# Substitutions in a minibinder against ribosome-binding factor A

Target, bacterial ribosome-binding factor A: MSHRRERVARDLRNRLAQIIEQRVEDPRLRGVTITGVKASADFSYLRVFFRTLGDREQATQAFNQAKPFIRRCLGDGSRLRRVPELDFRIDKSLDSAARIDEILKELETQRAASRSGAGRPGEDEEEPA

Starting binder: PPGEPDFLPAEIPRKLAEIQRFLEYLLRKQRRGEEFTPEDERKRARHLAVYARIKRQRARAAQ

Folding the sequences together gives this model.
Amino acid sequence: MSHRRERVARDLRNRLAQIIEQRVEDPRLRGVTITGVKASADFSYLRVFFRTLGDREQATQAFNQAKPFIRRCLGDGSRLRRVPELDFRIDKSLDSAARIDEILKELETQRAASRSGAGRPGEDEEEPA
Amino acid sequence: PPGEPDFLPAEIPRKLAEIQRFLEYLLRKQRRGEEFTPEDERKRARHLAVYARIKRQRARAAQ
């Protein structure tokens, strides 16, 4: 069942977020939020997505530097047979959302200018039958 | 509307990337002076509905 992998990943995400917030004291990770995790089928590998208010490259470097400590904290808190490898990745969805909003604003501005010149016979003139 | 299930958090980055890619296509089309087809408009409406759901879900999760 696909739900098993999702449940384990969610639990690991919560534990990772706690470890990073409460046990990792690196100024490059201040303002960092863990936004999601994705586990491989055998849980040997865990992709960890994050966002930051600071420098993304410095945060990534800090995560890579702290990775052995983070893995130890993860193992100490449980009797895992094997602690997964961690791959910290920037969550680009924030950039996508900002870009989406920019595009929508530009598309709406052009639409408004077009309607202003054309008038309005009822509904949108672009609507076919 | 109330009752719609939330998207899985792991899916959201992919969905936003898909929405962005389609909207970039629309923007390029508009800049070339090309009209949107009925299929373009249907996809626009679908993607915007998904985007609105993601925004609502994120607002709840930020509580």
């Amino acid at each position: 069942m696909s739900h098993r992998r999702e449940r384990v990943a969610r639990d690991l995400r919560n534990r990772l977020a706690q470890i990073i917030e409460q046990r990792v004291e690196d100024p490059r990770l201040r303002g960092v939020t863990i936004t999601g995790v994705k586990a491989s089928a055998d849980f040997s590998y865990l992709r960890v997505f994050f966002r930051t208010l600071g420098d993304r490259e410095q945060a990534t470097q800090a995560f890579n530097q702290a990775k052995p400590f983070i893995r130890r904290c993860l193992g100490d808190g449980s009797r895992l047979r094997r602690v997964p490898e961690l791959d910290f990745r920037i969550d680009k969805s924030l950039d996508s959302a900002a870009r989406i909003d920019e595009i929508l604003k530009e598309l709406e501005t052009q639409r408004a200018a077009s309607r202003s010149g054309a008038g309005r016979p009822g509904e949108d003139e672009e609507e076919p039958a | 509307p109330p009752g719609e299930p939330d998207f899985l958090p792991a899916e959201i980055p992919r969905k936003l990337a898909e929405i962005q890619r389609f909207l970039e296509y629309l923007l390029r089309k508009q800049r070339r002076g090309e009209e949107f087809t009925p299929e373009d408009e249907r996809k626009r409406a679908r993607h915007l509905a998904v985007y609105a759901r993601i925004k609502r879900q994120r607002a709840r999760a930020a509580q």

All structures and effects on binding described here are computed rather than measured, and may be mistaken.

1. A10V and I19T leave predicted binding essentially unchanged, so the starting design remains the reference. In the binder's first helix, A10 only grazes target V37, whereas valine rests against target K38. Threonine at 19 meets target I100, as isoleucine does.

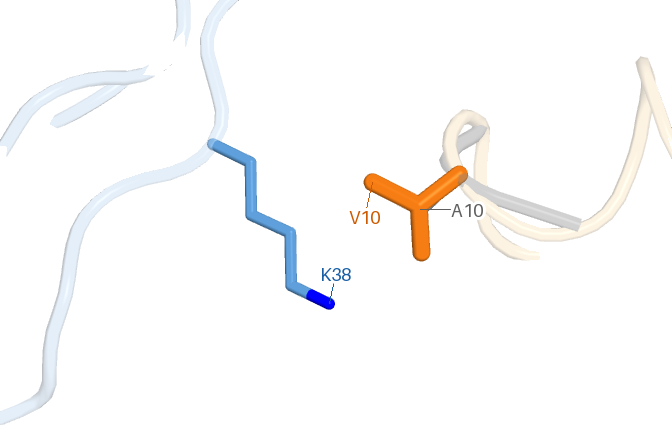
A10V beside target K38, with the old side chain gray, the new one orange and the target residue blue. Here and below, any dashes link polar atoms that lie close in one sampled model; the description keeps to bonds found in a majority of the models.

2. With L8Y, P13K and L23I, predicted binding is reduced. Binder loop residue 8 moves from target E6 to M1, lysine at 13 makes little contact with target S93, and residue 23 keeps target I103 and L104 but loses I100. Isoleucine branches nearer the backbone than leucine and may cover this hydrophobic patch less well.

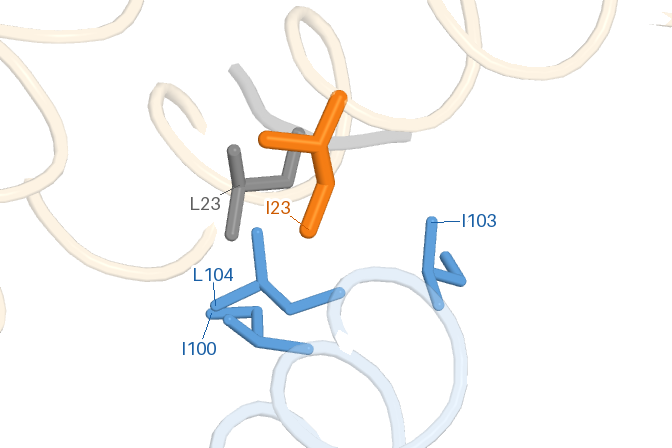
L23I with target I100, I103 and L104.

3. The variant with Q20H and K55R is expected to be a weaker binder. Histidine stays against target R99 and I100 but lacks glutamine's hydrogen bond to target S96, a plausible cost. Arginine at 55, in the second helix, only brushes target D101, and binder L8 leaves target E6.

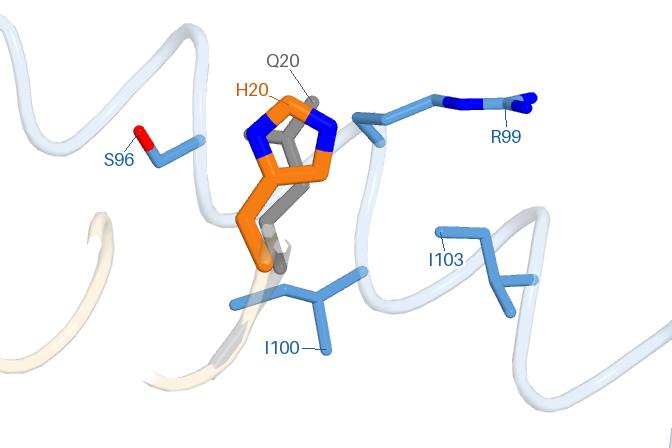
Q20H with target S96, R99, I100 and I103.

4. P13I and I19T improve predicted binding, and this variant becomes the reference. Where proline lies against target S93, isoleucine reaches F49 on a target strand and D91 in a target loop. Residue 19 still meets target I100. Hydrophobic contact with the aromatic ring is a likely source of the gain, although P13I is not tested alone.

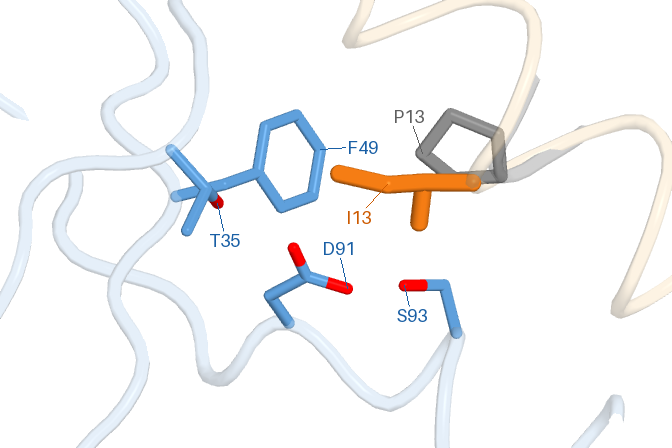
P13I with target T35, F49, D91 and S93.

5. Adding A10V and L27I makes predicted binding much stronger, and both pass into the reference. Valine turns alanine's glancing contacts into close packing on target G36, V37, K38 and F49. Farther along the first helix, I27 keeps target I103 and E106 and adds L107. Valine reaches only target K38 in variant 1, so its fuller fit here may depend on having binder I13 one turn away.

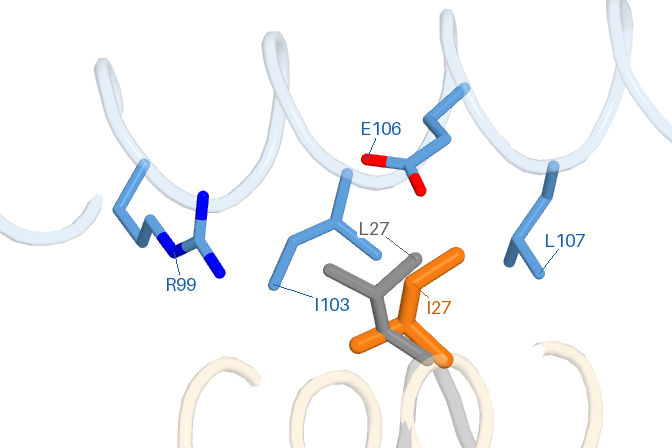
L27I with target R99, I103, E106 and L107.

6. Q20W, L23F and L48Y greatly reduce predicted binding. In the reference, these positions cover target S96, R99, I100, I103 and L104. The variant cannot be placed reliably, so its contacts are unknown, but the aromatic rings may be too bulky for the space between the helices.

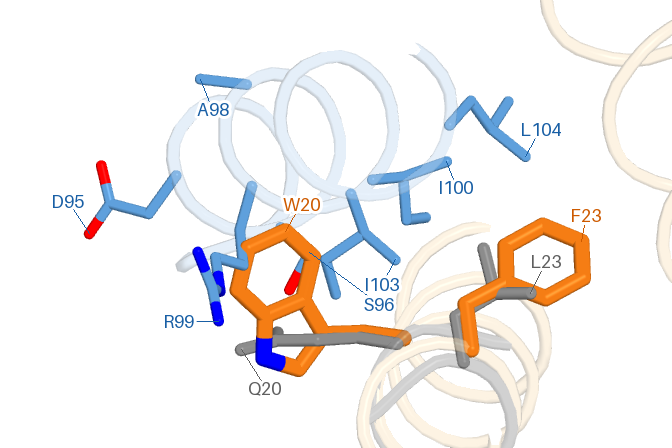
Q20W and L23F overlaid on the reference pose, with target D95, S96, A98, R99, I100, I103 and L104.

7. With L8F and P9Q, predicted binding is much weaker. Residue 8 exchanges target E6 for K38. Proline at 9 skims target T35 and G36, whereas glutamine meets target F49 and hydrogen-bonds to D91. However, the binder shifts and its V10 loses target G36, V37 and K38, which apparently outweighs the new contacts.

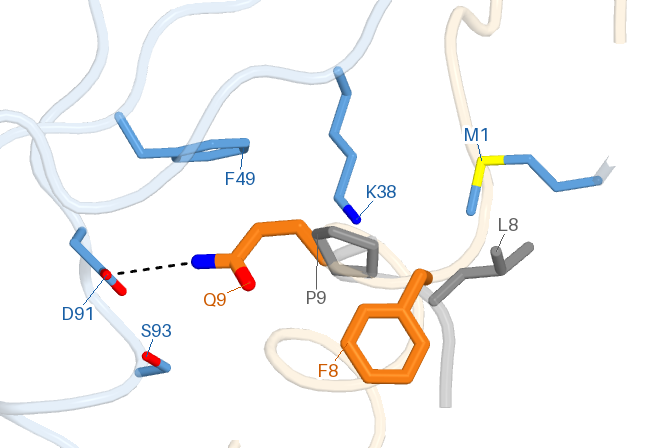
L8F and P9Q with target M1, K38, F49, D91 and S93.

8. I13L and R58K give what is expected to be a far weaker binder. Leucine settles on target S93 instead of F49 and D91, while binder V10 loses target G36 and V37 and binder L8 loses target E6. Residue 58, in the second helix, gives up only its closeness to the like-charged target R51. This suggests that side-chain shape at 13 matters, even between isomers.

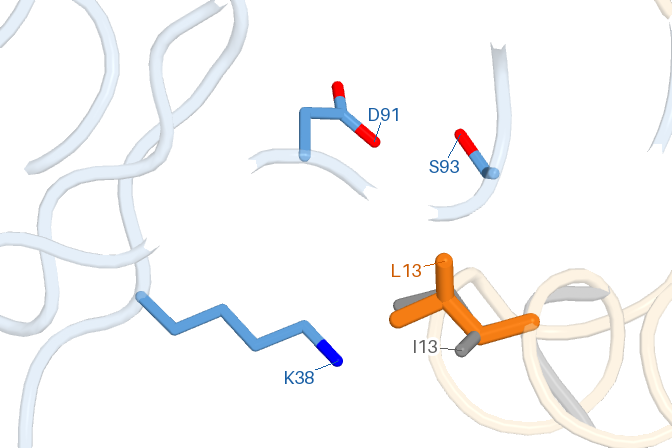
I13L with target K38, D91 and S93.

9. Combining I13P, L23M and F36R sharply reduces predicted binding. Proline gives up target F49 and D91, binder V10 loses most of its strand contacts, and methionine misses target I100. In the binder's connecting loop, residue 36 trades a faint contact with target L107 for a positive charge near target R111. Any of these could contribute.

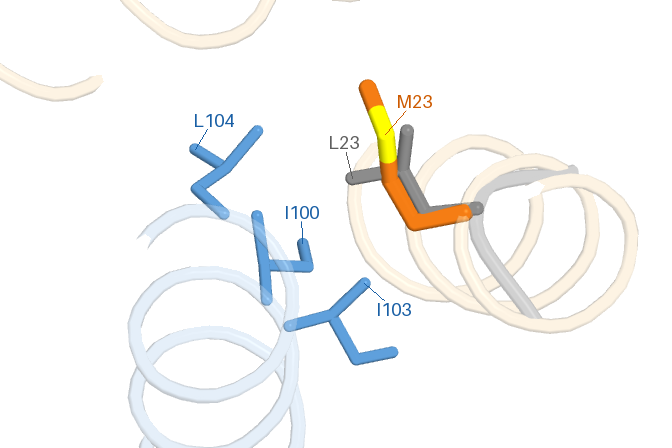
L23M with target I100, I103 and L104.

10. After L23R and E24T, predicted binding is far weaker, and no dependable model of the complex emerges. Arginine would bring a charge into the patch of target I100, I103 and L104 that leucine covers. Threonine cannot replace glutamate's salt bridge to target R99.

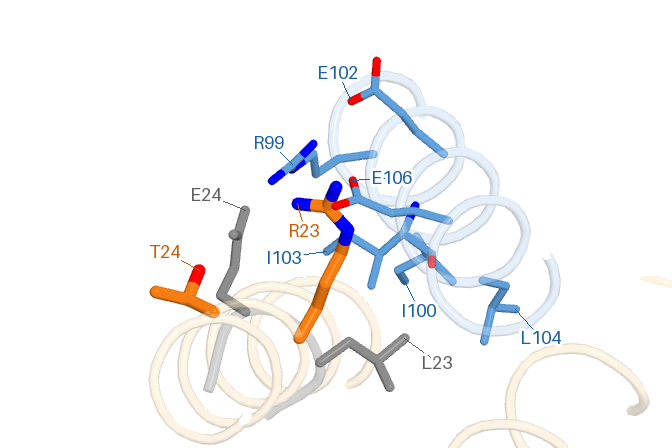
L23R and E24T overlaid on the reference pose, with target R99, I100, E102, I103, L104 and E106.

11. L16I and A17T reduce predicted binding. Residue 16 keeps target S93 and adds S96, while residue 17 loses its light touch on that same S96. The contacts do not explain the decline, though both new side chains are β-branched and may suit the middle of the first helix less well.

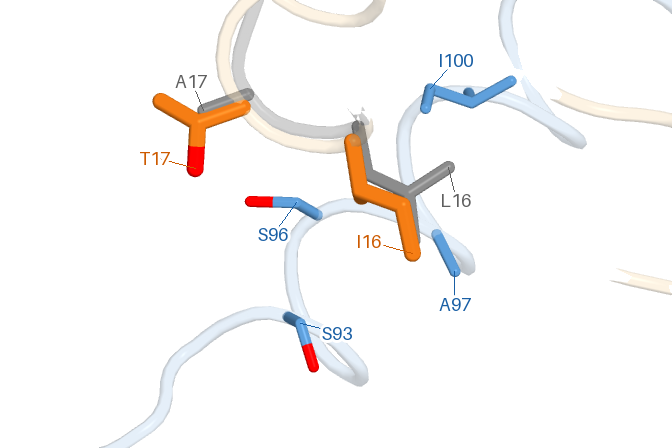
L16I and A17T with target S93, S96, A97 and I100.

12. The variant carrying L16M, A17L and R58E is expected to bind much more weakly. Methionine keeps target S93 and adds A97, residue 17 still only grazes target S96, and glutamate removes a positive charge near target R51. Nothing in these contacts accounts for the loss.

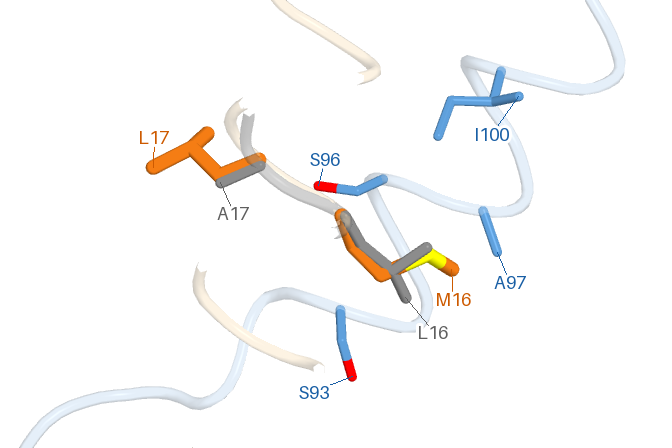
L16M and A17L with target S93, S96, A97 and I100.

13. With E24I, L26E and R58M, predicted binding is greatly reduced. Previously free of steady contacts, residue 26 now meets target L107 and forms a salt bridge with R111, and methionine lies against target S93, L94 and A97. But the salt bridge from residue 24 to target R99 disappears, binder V10 leaves target G36 and V37, and binder L8 leaves target E6. The lost interactions seem to matter more than the new ones.

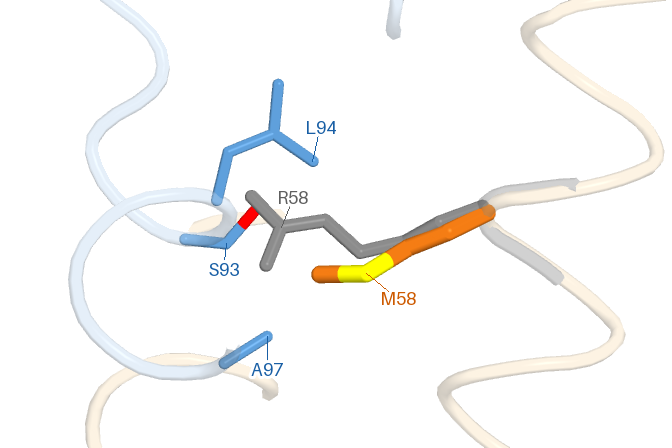
R58M with target S93, L94 and A97.

14. Q20E, R44Q and R58E make predicted binding stronger, giving a new reference. Glutamate at 20 preserves the hydrogen bond to target S96 and the packing against R99 and I100, now with a charge complementary to that arginine. The second helix sheds arginines that lie near target R111 and R51. Better charge matching is a reasonable explanation, but no substitution is isolated, and R58E also appears in variant 12.

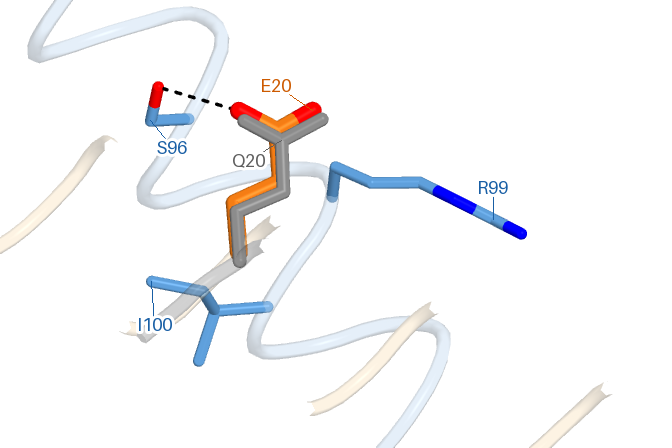
Q20E with target S96, R99 and I100.

15. E20V and E24F lead to much weaker predicted binding, with no reliable placement on the target. Nonpolar side chains can supply neither the hydrogen bond to target S96 nor the salt bridge to target R99, which suggests that this edge of the site needs polar partners.

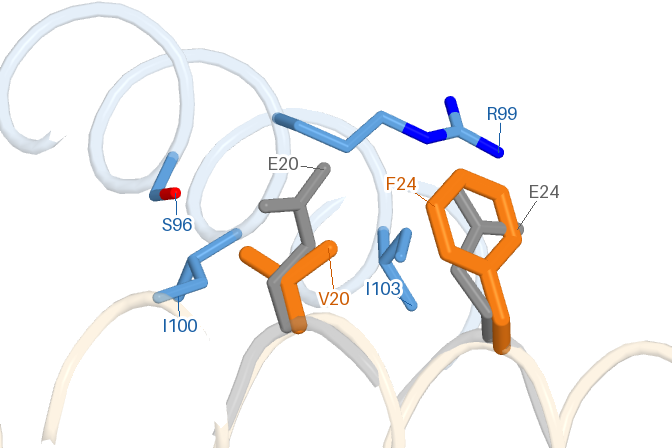
E20V and E24F overlaid on the reference pose, with target S96, R99, I100 and I103.

16. When I13A is paired with I27L, predicted binding is sharply reduced. The short alanine loses target F49 and only skims D91 and S93, while leucine loses target L107. As with the other replacements of I13, binder V10 slips off target G36 and V37, supporting the idea that residues 10 and 13 work together.

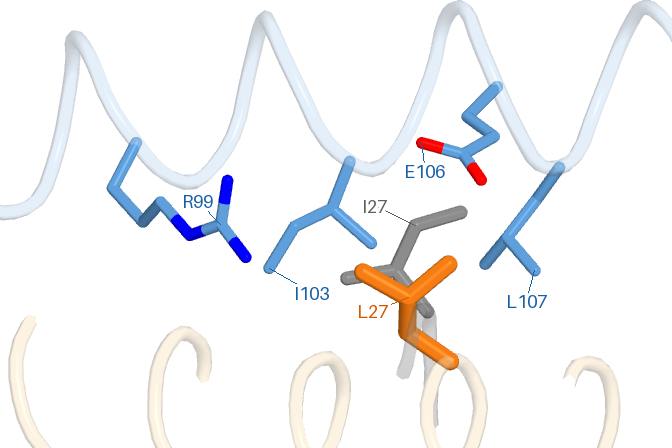
I27L with target R99, I103, E106 and L107.

17. I27Y and L48N leave predicted binding about the same, and the reference stands. Tyrosine keeps target I103 and E106 but not L107, which binder L26 now covers, perhaps in compensation. Asparagine retains only a trace of leucine's contact with target L104, and binder R31 no longer sits near the like-charged target R99.

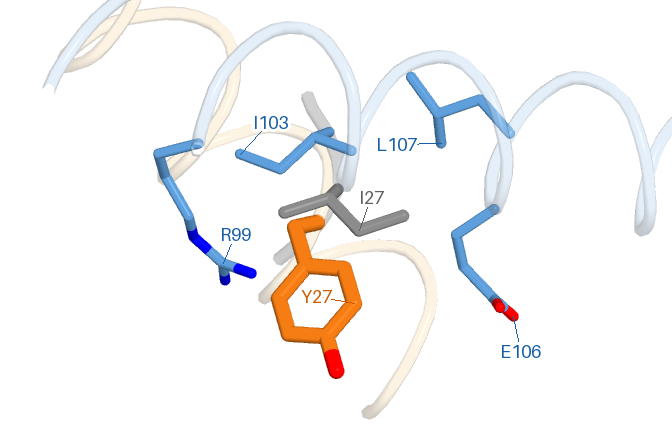
I27Y with target R99, I103, E106 and L107.

The best design is variant 14, which carries A10V, P13I, I19T, Q20E, L27I, R44Q and R58E and is expected to be a much stronger binder than the starting design.

Final binder: PPGEPDFLPVEIIRKLAETERFLEYLIRKQRRGEEFTPEDERKQARHLAVYARIKRQEARAAQ

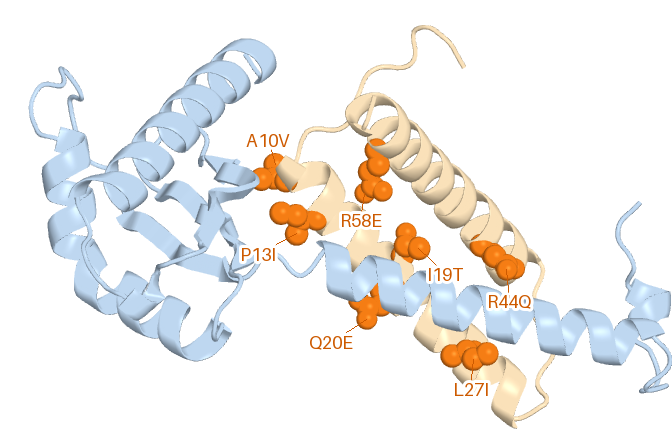
The final complex, with the target pale blue, the binder pale orange and side chains that differ from the start as orange spheres.

The predictions favor a binder that holds both the target's strands and its helix from S93 to Q110. At the strands, they favor the β-branched hydrophobic pair of binder V10 and I13 around target F49. Along the helix, they favor leucine at 23 against target I100, I103 and L104, and isoleucine at 27 reaching target L107, though positions 19, 27 and 48 show some latitude. Binder L16 rests on target S93, and binder Y51, which is never varied, hydrogen-bonds to target D101 and the backbone of A97.

At the polar edge, the predictions favor glutamates at 20 and 24 facing target S96 and R99, with less positive charge near target R51 and R111. Binder R31 keeps its salt bridge to target E106. Because the substitutions come in groups, the things to avoid are inferred: aromatic bulk at 20 and 23, a charge at 23, nonpolar replacements for those glutamates, and any new contact that pulls binder V10 away from the strands.